# Reading a nanobody interface, one edit at a time

The target is the HTH hxlR-type domain-containing protein from Chloroflexota.

Target sequence: MLPKTPSIRCPLGVISVGGKIKLNIGWYLLNGPKRFGDLLRLMPETSRQMLTLQLRDLEQLGIIERKVFPQIPARVEYSLSEYGKGLEPMLRQMQQWEEEFPWILR

Starting binder, a nanobody, with both chains numbered straight along the sequence shown: QVQLAESGGGLVQPGGSLRLSCSASGGNFFFYYTGWYRQAPGKQRELVASIYIFFSSGTNYADSVKGRFTISRDNVEKRVYLEMNNLKPEDTAVYYCNAANINGDYWGQGTQVTVSS

Structures and outcomes here are all computed: a structure prediction model's interface score, not a laboratory assay, decides whether an edit counts as helpful or harmful.

## Tyr32Gly

Problem: Tyr32 sits in CDR1 of the binder. The edit to glycine removes its whole side chain, ring and hydroxyl together. How does the design compare with the parent sequence, which here is the starting binder?

Solution: It ranks far lower, and the parent sequence stays. Tyr32 had packed on the target's Arg9, Cys10, Pro11, Val14 and Met90, and its side chain had hydrogen-bonded to the backbone of Arg9. With glycine, the model no longer places the binder with confidence. The likely reason is size: glycine has no side chain to fill that space.

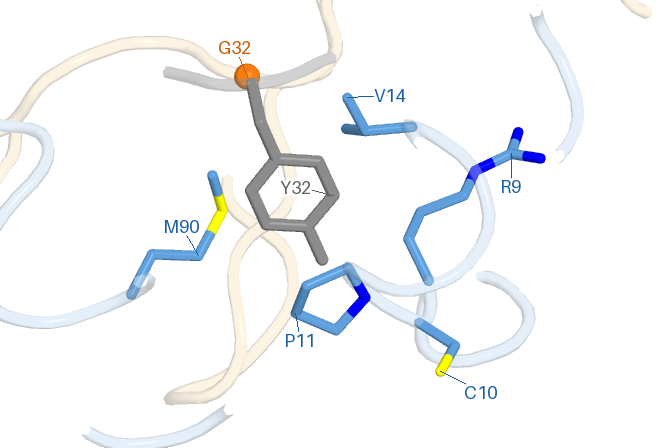
Close-up of Tyr32Gly laid onto the earlier design's pose, with the old side chain gray, the new one orange and target residues Arg9, Cys10, Pro11, Val14 and Met90 blue. Dashes in these pictures mark polar contacts in a single prediction; the text counts only contacts that most of the models share.

## Tyr32His/Asn98Ser

Problem: Position 32 is edited again, this time to histidine, which keeps an aromatic ring but a smaller, more polar one. A second edit shortens Asn98 in CDR3 to serine. Is the pair tolerated?

Solution: The pair is predicted to be very harmful, so neither edit is kept. Tyr32 brought the broad packing and the hydrogen bond described above, while Asn98 made only marginal contact with the target's Arg9. Neither new residue has a reliable modelled contact. Histidine's smaller, more polar ring may suit the site less well, but the two edits came together and their effects can't be separated.

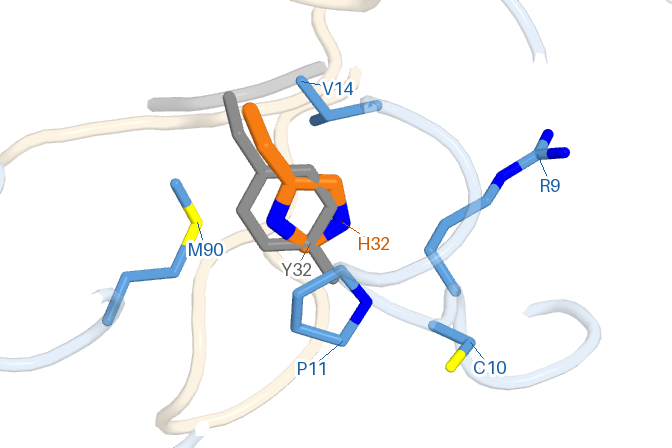
Close-up of the Tyr32His edit laid onto the earlier design's pose, with target residues Arg9, Cys10, Pro11, Val14 and Met90.

## Tyr52Asp

Problem: Tyr52 lies in CDR2. The edit to aspartate trades a large aromatic side chain for a short, negatively charged one. Does predicted binding hold up?

Solution: Predicted binding is weaker, and the parent sequence is unchanged. Tyr52 had packed on the target's Val17; Asp52 has no lasting contact. Its neighbors pick up some packing: Ile53 on Leu61, Phe54 on Met90 and Phe55 on Cys10. These gains evidently don't compensate. A charge is probably a poor replacement beside a nonpolar valine.

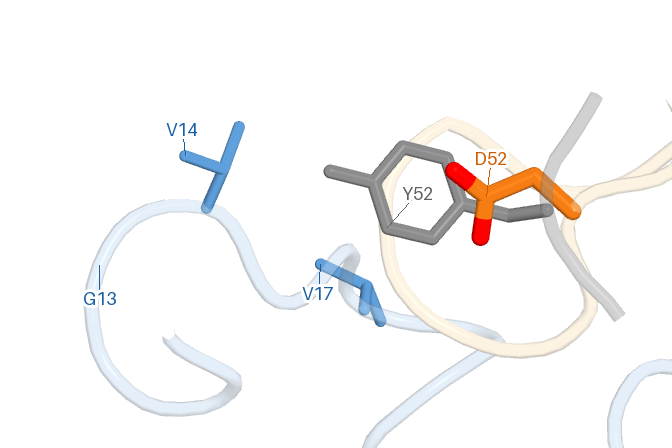
Close-up of Tyr52Asp, with target residues Gly13, Val14 and Val17.

## Phe29Val/Ser56Asp

Problem: Two edits arrive together. In CDR1, Phe29 becomes the smaller, still nonpolar valine; in CDR2, Ser56 becomes aspartate, which adds a negative charge. Neither original residue has a steady contact with the target. Can changing them matter?

Solution: It can: the design scores above its parent, and both edits carry forward into the new parent sequence. Val29 only grazes the target's Tyr83. Asp56 now packs on Val14 and Ser16, and its backbone hydrogen-bonds with the backbone of Val14. Nearby, the side chain of Asn28 gains a hydrogen bond to the backbone of Gly86 and packs there too. Most of the new contact is at Asp56 and Asn28, but this design can't say which edit deserves the credit.

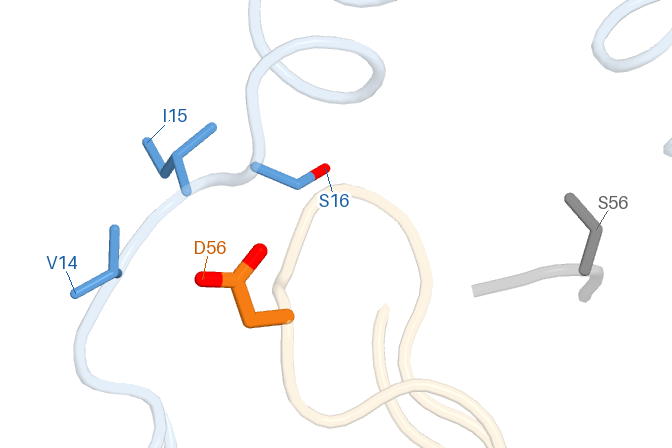
Close-up of the Ser56Asp edit, with the old binder laid onto the new pose and target residues Val14, Ile15 and Ser16.

## Thr34Ser

Problem: Thr34, in CDR1, has no steady contact with the target. The edit to serine keeps the hydroxyl and removes one methyl group. Is so small a change harmless?

Solution: Not by this prediction: the design ranks lower, and threonine stays. Serine has no steady target contact either. The one recorded loss is elsewhere, where Asn28 stops packing on the target's Gly86. The contacts don't show how the missing methyl leads to that, so the result is only partly explained.

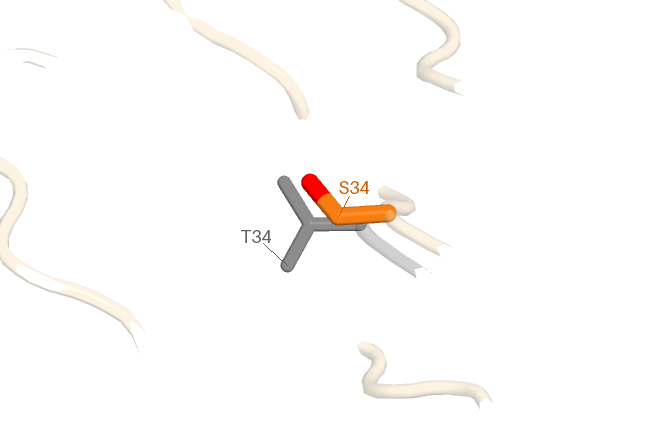
Close-up of Thr34Ser, where no target residue is close enough to be drawn.

## Tyr52Thr

Problem: Position 52 in CDR2 returns, still a tyrosine in the parent sequence. This edit makes it threonine, which is much smaller and, unlike aspartate, uncharged. What happens to the score?

Solution: It rises by a large margin, and Thr52 joins the parent sequence. Tyr52 had come to pack on the target's Arg9; Thr52 packs on Leu12 instead. Around it, Tyr33 also reaches Leu12, the backbone of Phe54 hydrogen-bonds to Ser16, and the side chain of Asp56 hydrogen-bonds to the backbone of Val14, though Asp56 no longer packs on Ser16. A small, uncharged side chain may let the loop sit better here, whereas the equally small but charged aspartate did not help.

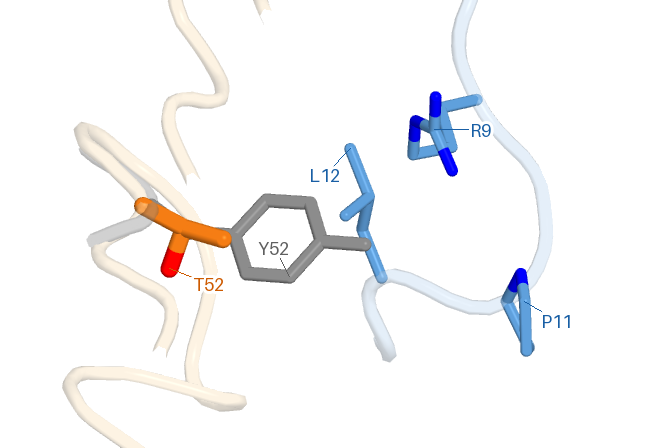
Close-up of Tyr52Thr, with target residues Arg9, Pro11 and Leu12.

## Ala100Pro

Problem: Ala100 sits in CDR3 and has no steady target contact in the current parent sequence. The edit to proline adds a ring that ties the side chain back to the backbone. Can the loop absorb it?

Solution: The design scores far below its parent, so alanine remains. There was no direct contact to lose, yet the model can no longer settle on a dependable interface. Contacts alone don't explain this. Proline's stiffness may disturb the loop's shape, but that is an inference.

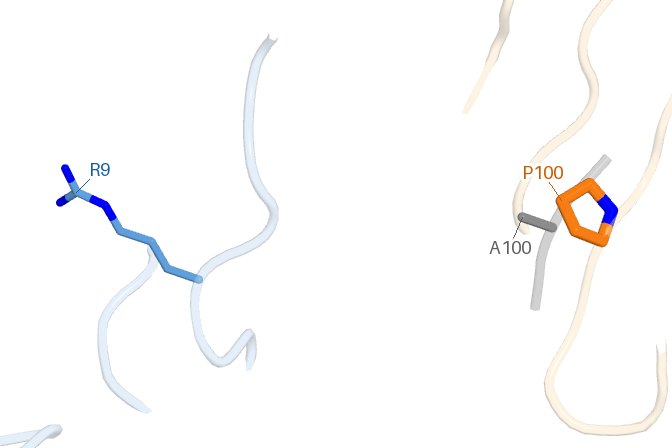
Close-up of Ala100Pro, with target residue Arg9.

## Tyr32Phe/Tyr33Lys

Problem: Two neighboring CDR1 tyrosines change at once. Tyr32 loses only its hydroxyl on becoming phenylalanine, while Tyr33 becomes a long, positively charged lysine. Does the pair keep the interface?

Solution: Predicted binding is far weaker, and both tyrosines stay. In the parent sequence Tyr32 packs on the target's Leu12 and Met90, and Tyr33 packs on Leu12. Neither replacement has a trustworthy contact. Lysine's charge looks ill suited to packing against leucine, though the share owed to Phe32 is unknown.

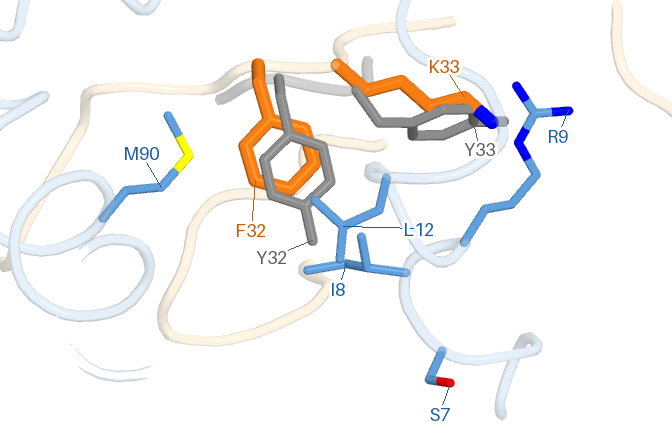
Close-up of Tyr32Phe/Tyr33Lys, with target residues Ser7, Ile8, Arg9, Leu12 and Met90.

## Thr52Arg/Asp105Gln

Problem: In CDR2, Thr52 becomes a long, positively charged arginine. In CDR3, Asp105 becomes glutamine, which is similar in character but uncharged. Would the longer reach at position 52 help?

Solution: The paired edits are predicted to be very harmful and are dropped. Thr52 had packed on the target's Leu12, while Asp105 had no steady contact. Afterwards the modelled binding position is unreliable. Arginine is both bulky and charged where a small neutral residue had fitted, which is a plausible cause, but the glutamine edit was never tested apart from it.

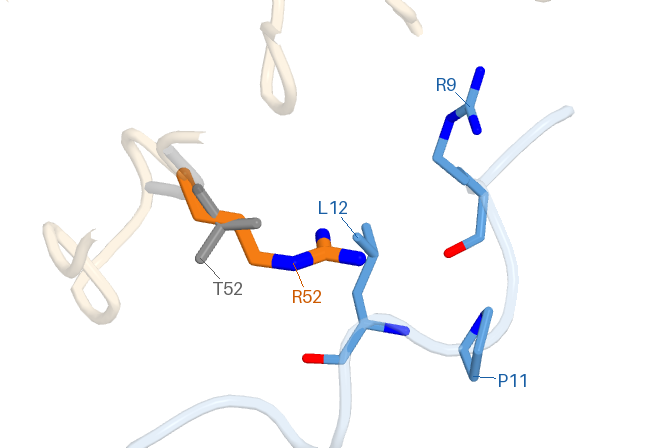
Close-up of the Thr52Arg edit laid onto the earlier design's pose, with target residues Arg9, Pro11 and Leu12.

## Phe30Tyr

Problem: Phe30 is a CDR1 aromatic. The edit to tyrosine keeps the ring and adds one hydroxyl. Is that a conservative change here?

Solution: The model says no: the design ranks far lower, and phenylalanine is retained. Phe30 packs on the target's Ile63, Tyr83, Gly86 and Leu87, and with tyrosine no confident interface remains. Perhaps the added polar group is poorly accommodated among these mostly nonpolar neighbors.

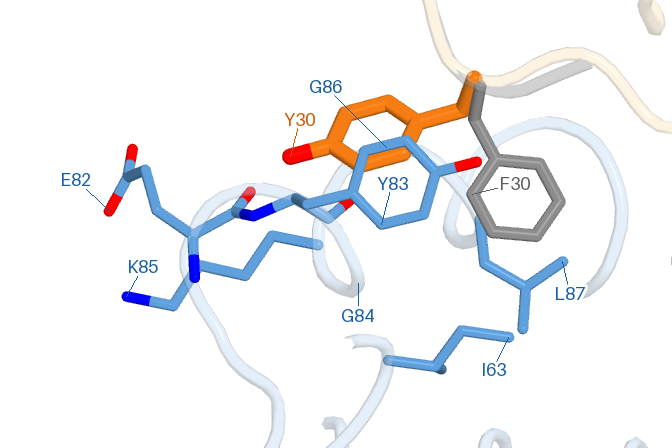
Close-up of Phe30Tyr laid onto the earlier design's pose, with target residues including Ile63, Tyr83, Gly86 and Leu87.

## Asp56Ile

Problem: Asp56, in CDR2, is now edited to isoleucine, swapping a charged side chain for a greasy one. With valine and leucine in this part of the target, might that be an improvement?

Solution: Predicted binding is much weaker, and Asp56 is kept. It packs on the target's Val14 and hydrogen-bonds to that residue's backbone through both its own backbone and its side chain. Isoleucine's side chain can't form a hydrogen bond, which probably contributes to the loss of a confident pose.

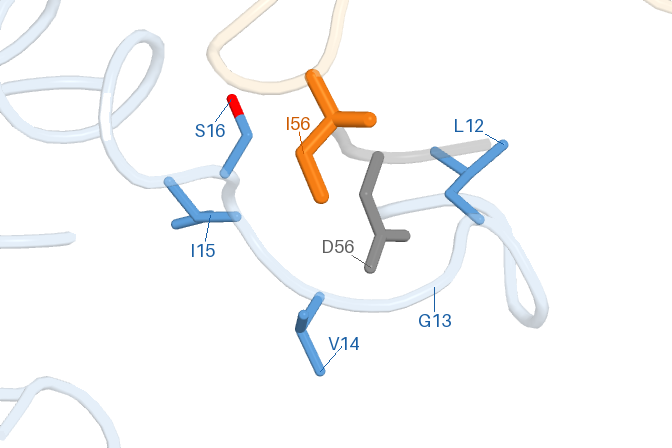
Close-up of Asp56Ile laid onto the earlier design's pose, with target residues Leu12, Gly13, Val14, Ile15 and Ser16.

## Tyr32Gln/Tyr33Trp

Problem: The CDR1 tyrosine pair is changed differently. Tyr32 becomes glutamine, polar and without a ring; Tyr33 becomes tryptophan, a larger aromatic. Can a bigger ring at 33 make up for losing one at 32?

Solution: Apparently not, since the design scores far below the parent sequence, which stands. The old packing of Tyr32 on Leu12 and Met90, and of Tyr33 on Leu12, has no dependable replacement. Glutamine lacks the aromatic surface that met those nonpolar target residues, a likely handicap, but tryptophan may be at fault as well.

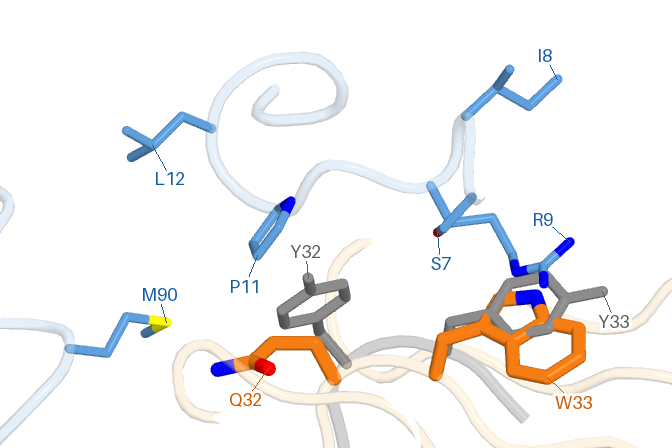
Close-up of Tyr32Gln/Tyr33Trp, with target residues including Arg9, Pro11, Leu12 and Met90.

## Phe30Asn

Problem: Position 30 in CDR1 is tried with asparagine, which is smaller, polar and not aromatic. How does the interface respond?

Solution: Badly, in the model's view: the edit is predicted to be very harmful, and Phe30 remains. Its packing on the target's Ile63, Tyr83, Gly86 and Leu87 gives way to an uncertain placement. Asparagine offers less nonpolar surface to these neighbors, which probably accounts for much of the drop.

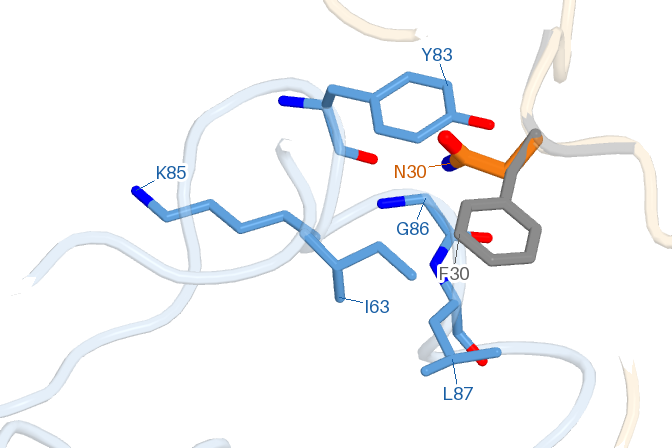
Close-up of Phe30Asn laid onto the earlier design's pose, with target residues Ile63, Tyr83, Lys85, Gly86 and Leu87.

## Tyr32Phe/Tyr33Val

Problem: Tyr32Phe returns, now beside Tyr33Val. Both new CDR1 residues are nonpolar and uncharged. Does removing the charge from position 33 rescue the pair?

Solution: No. The design ranks far below its parent, and neither edit is adopted. The tyrosines' contacts with the target's Leu12 and Met90 are again without a confident successor. Valine is smaller than tyrosine and has no ring, so it may cover Leu12 less well. Phe32 is common to both failed pairs, yet it has never been tested alone.

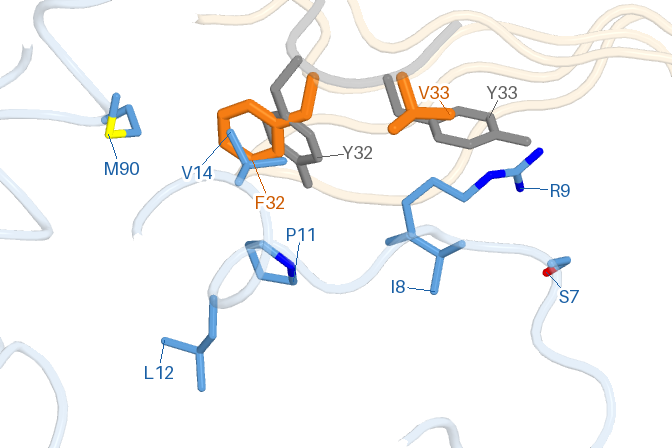
Close-up of Tyr32Phe/Tyr33Val, with target residues including Arg9, Leu12, Val14 and Met90.

## Tyr32Lys

Problem: Tyr32 alone is edited to lysine, a long, flexible side chain with a positive charge. Where does it go?

Solution: To another part of the target, with a far lower score; the parent sequence is untouched. Instead of packing on Leu12 and Met90, Lys32 hydrogen-bonds to the target's Asn24 and packs on Trp27 and Tyr28, because the whole binder is modelled in a different pose. A charged side chain probably suits the original nonpolar contacts poorly. New contacts, even a hydrogen bond, don't guarantee a better prediction.

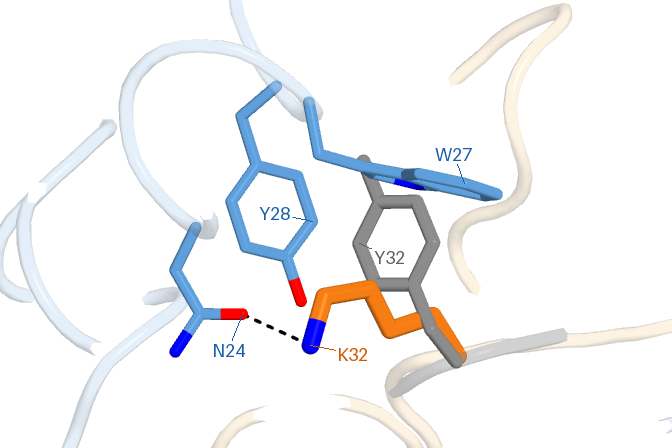
Close-up of Tyr32Lys, with the old binder laid onto the new pose and target residues Asn24, Trp27 and Tyr28.

## Thr52Ser/Asp56Arg

Problem: Two CDR2 positions change. Thr52 becomes the slightly smaller serine, and Asp56 becomes arginine, which reverses the charge. Does the loop keep its hold?

Solution: Predicted binding is far weaker, and both edits are discarded. Thr52's packing on Leu12 and Asp56's packing and hydrogen bonds at Val14 are no longer modelled with confidence. The larger, oppositely charged arginine is the more drastic change and a reasonable suspect, but the serine edit can't be cleared.

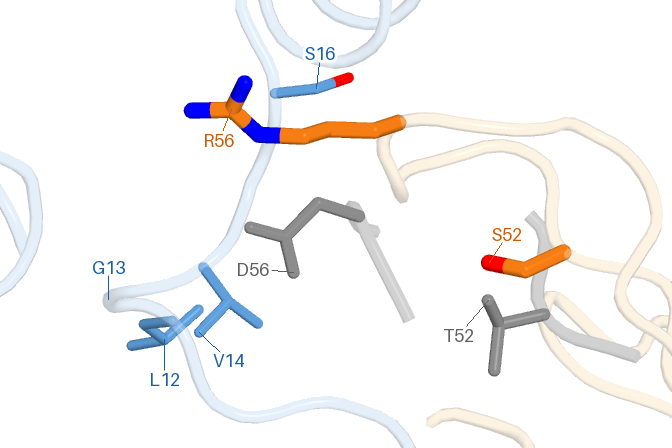
Close-up of Thr52Ser/Asp56Arg, with target residues Leu12, Gly13, Val14 and Ser16.

## Phe30Trp

Problem: Phe30 in CDR1 is edited to tryptophan, which stays aromatic and largely nonpolar but is bigger. Is more ring surface better?

Solution: The larger ring scores far below phenylalanine, which keeps its place. The packing on Ile63, Tyr83, Gly86 and Leu87 isn't recovered in any confident pose. Since tryptophan preserves the aromatic character, its extra size is the likelier problem.

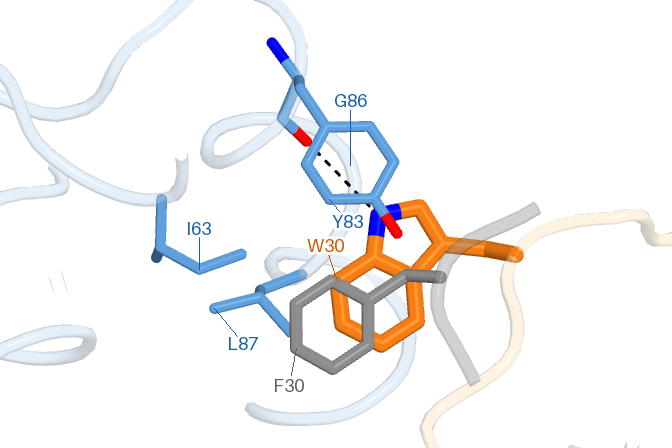
Close-up of Phe30Trp, with target residues Ile63, Tyr83, Gly86 and Leu87.

## Asp56Ser

Problem: This edit puts back the serine that the starting binder carried at position 56 in CDR2, while Val29 and Thr52 stay. Is the aspartate still needed?

Solution: In this background it seems to be: the reversal is predicted to be very harmful, and Asp56 stays. Its modelled hydrogen bonds and packing at the target's Val14 are lost along with the confident pose. Serine is smaller and uncharged, which may matter. Even so, it can hydrogen-bond, and the starting binder had a modelled interface with it, so the contacts don't fully explain so large a fall.

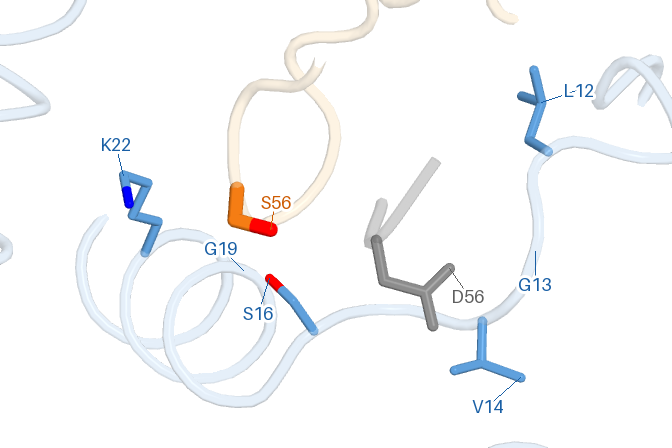
Close-up of Asp56Ser laid onto the earlier design's pose, with target residues including Leu12, Gly13, Val14 and Ser16.

## Tyr32Asn/Phe55Tyr

Problem: Tyr32 in CDR1 becomes asparagine, small and polar, while Phe55 in CDR2 gains a hydroxyl as tyrosine. Can the two loops take both edits?

Solution: The design ranks far lower, and the parent sequence is kept. Tyr32 had packed on the target's Leu12 and Met90, and Phe55 on Leu12, Val14 and Ile15; neither replacement has a reliable contact. Both edits add polar character or remove nonpolar surface at largely nonpolar contacts, a plausible reason, but their separate effects are unknown.

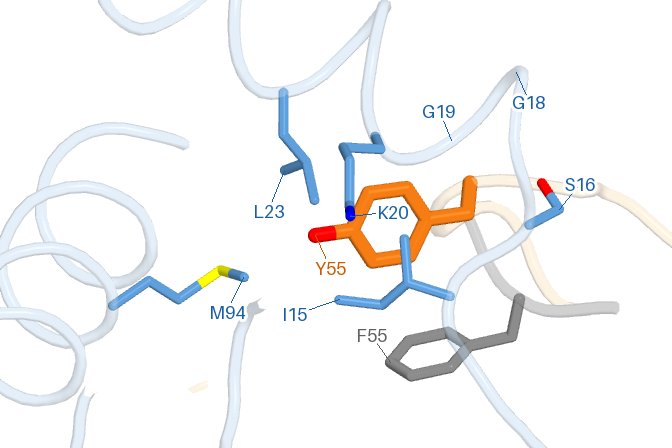
Close-up of the Phe55Tyr edit laid onto the earlier design's pose, with target residues including Ile15, Ser16, Gly19 and Leu23.

## The best design and what this target wants

The overall best is the parent sequence that carries Phe29Val, Ser56Asp and Tyr52Thr. It ranks far above the starting binder, with a confident predicted interface.

Final sequence: QVQLAESGGGLVQPGGSLRLSCSASGGNVFFYYTGWYRQAPGKQRELVASITIFFDSGTNYADSVKGRFTISRDNVEKRVYLEMNNLKPEDTAVYYCNAANINGDYWGQGTQVTVSS

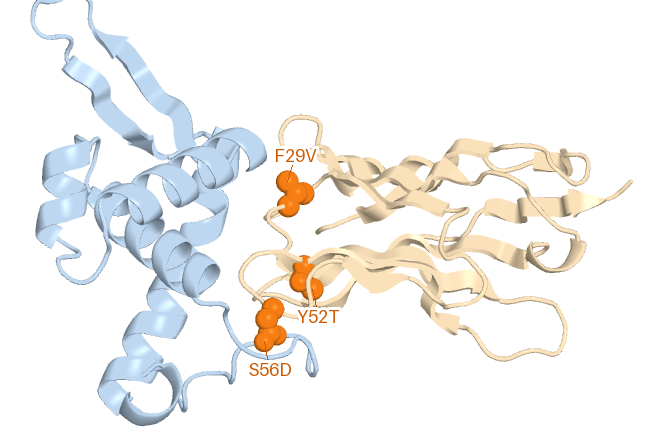
The whole final complex, with the target pale blue, the binder pale orange and the side chains that differ from the start shown as orange spheres.

The predictions favor a binder that meets this target with nonpolar and aromatic side chains, backed by a few well-placed hydrogen bonds. Position 30 wants phenylalanine against Ile63, Tyr83, Gly86 and Leu87: tyrosine, asparagine and tryptophan each fail alone. Position 32 favors tyrosine against Leu12 and Met90. Glycine and lysine fail there by themselves; histidine, phenylalanine, glutamine and asparagine fail only in company, so the verdict on them is less certain. Tyr33 also packs on Leu12, but was never tested alone.

In CDR2, position 52 favors a small, uncharged threonine. Aspartate is harmful there, and arginine and serine fail only within pairs. Position 56 favors aspartate, which binds the backbone of Val14; isoleucine and serine each fail alone, and arginine fails in a pair. Phe54 and Phe55 supply much of the remaining nonpolar packing, though Phe54 was never edited and Phe55 only alongside another change. Asn28 and Asn75 add side-chain hydrogen bonds to the backbones of Gly86 and Leu61, also untested.

What to avoid, then, is charge at positions 32 and 52, any of the tried substitutions for Phe30, and proline at position 100. Thr34 is worth keeping too: a residue without steady target contact can still matter to the prediction.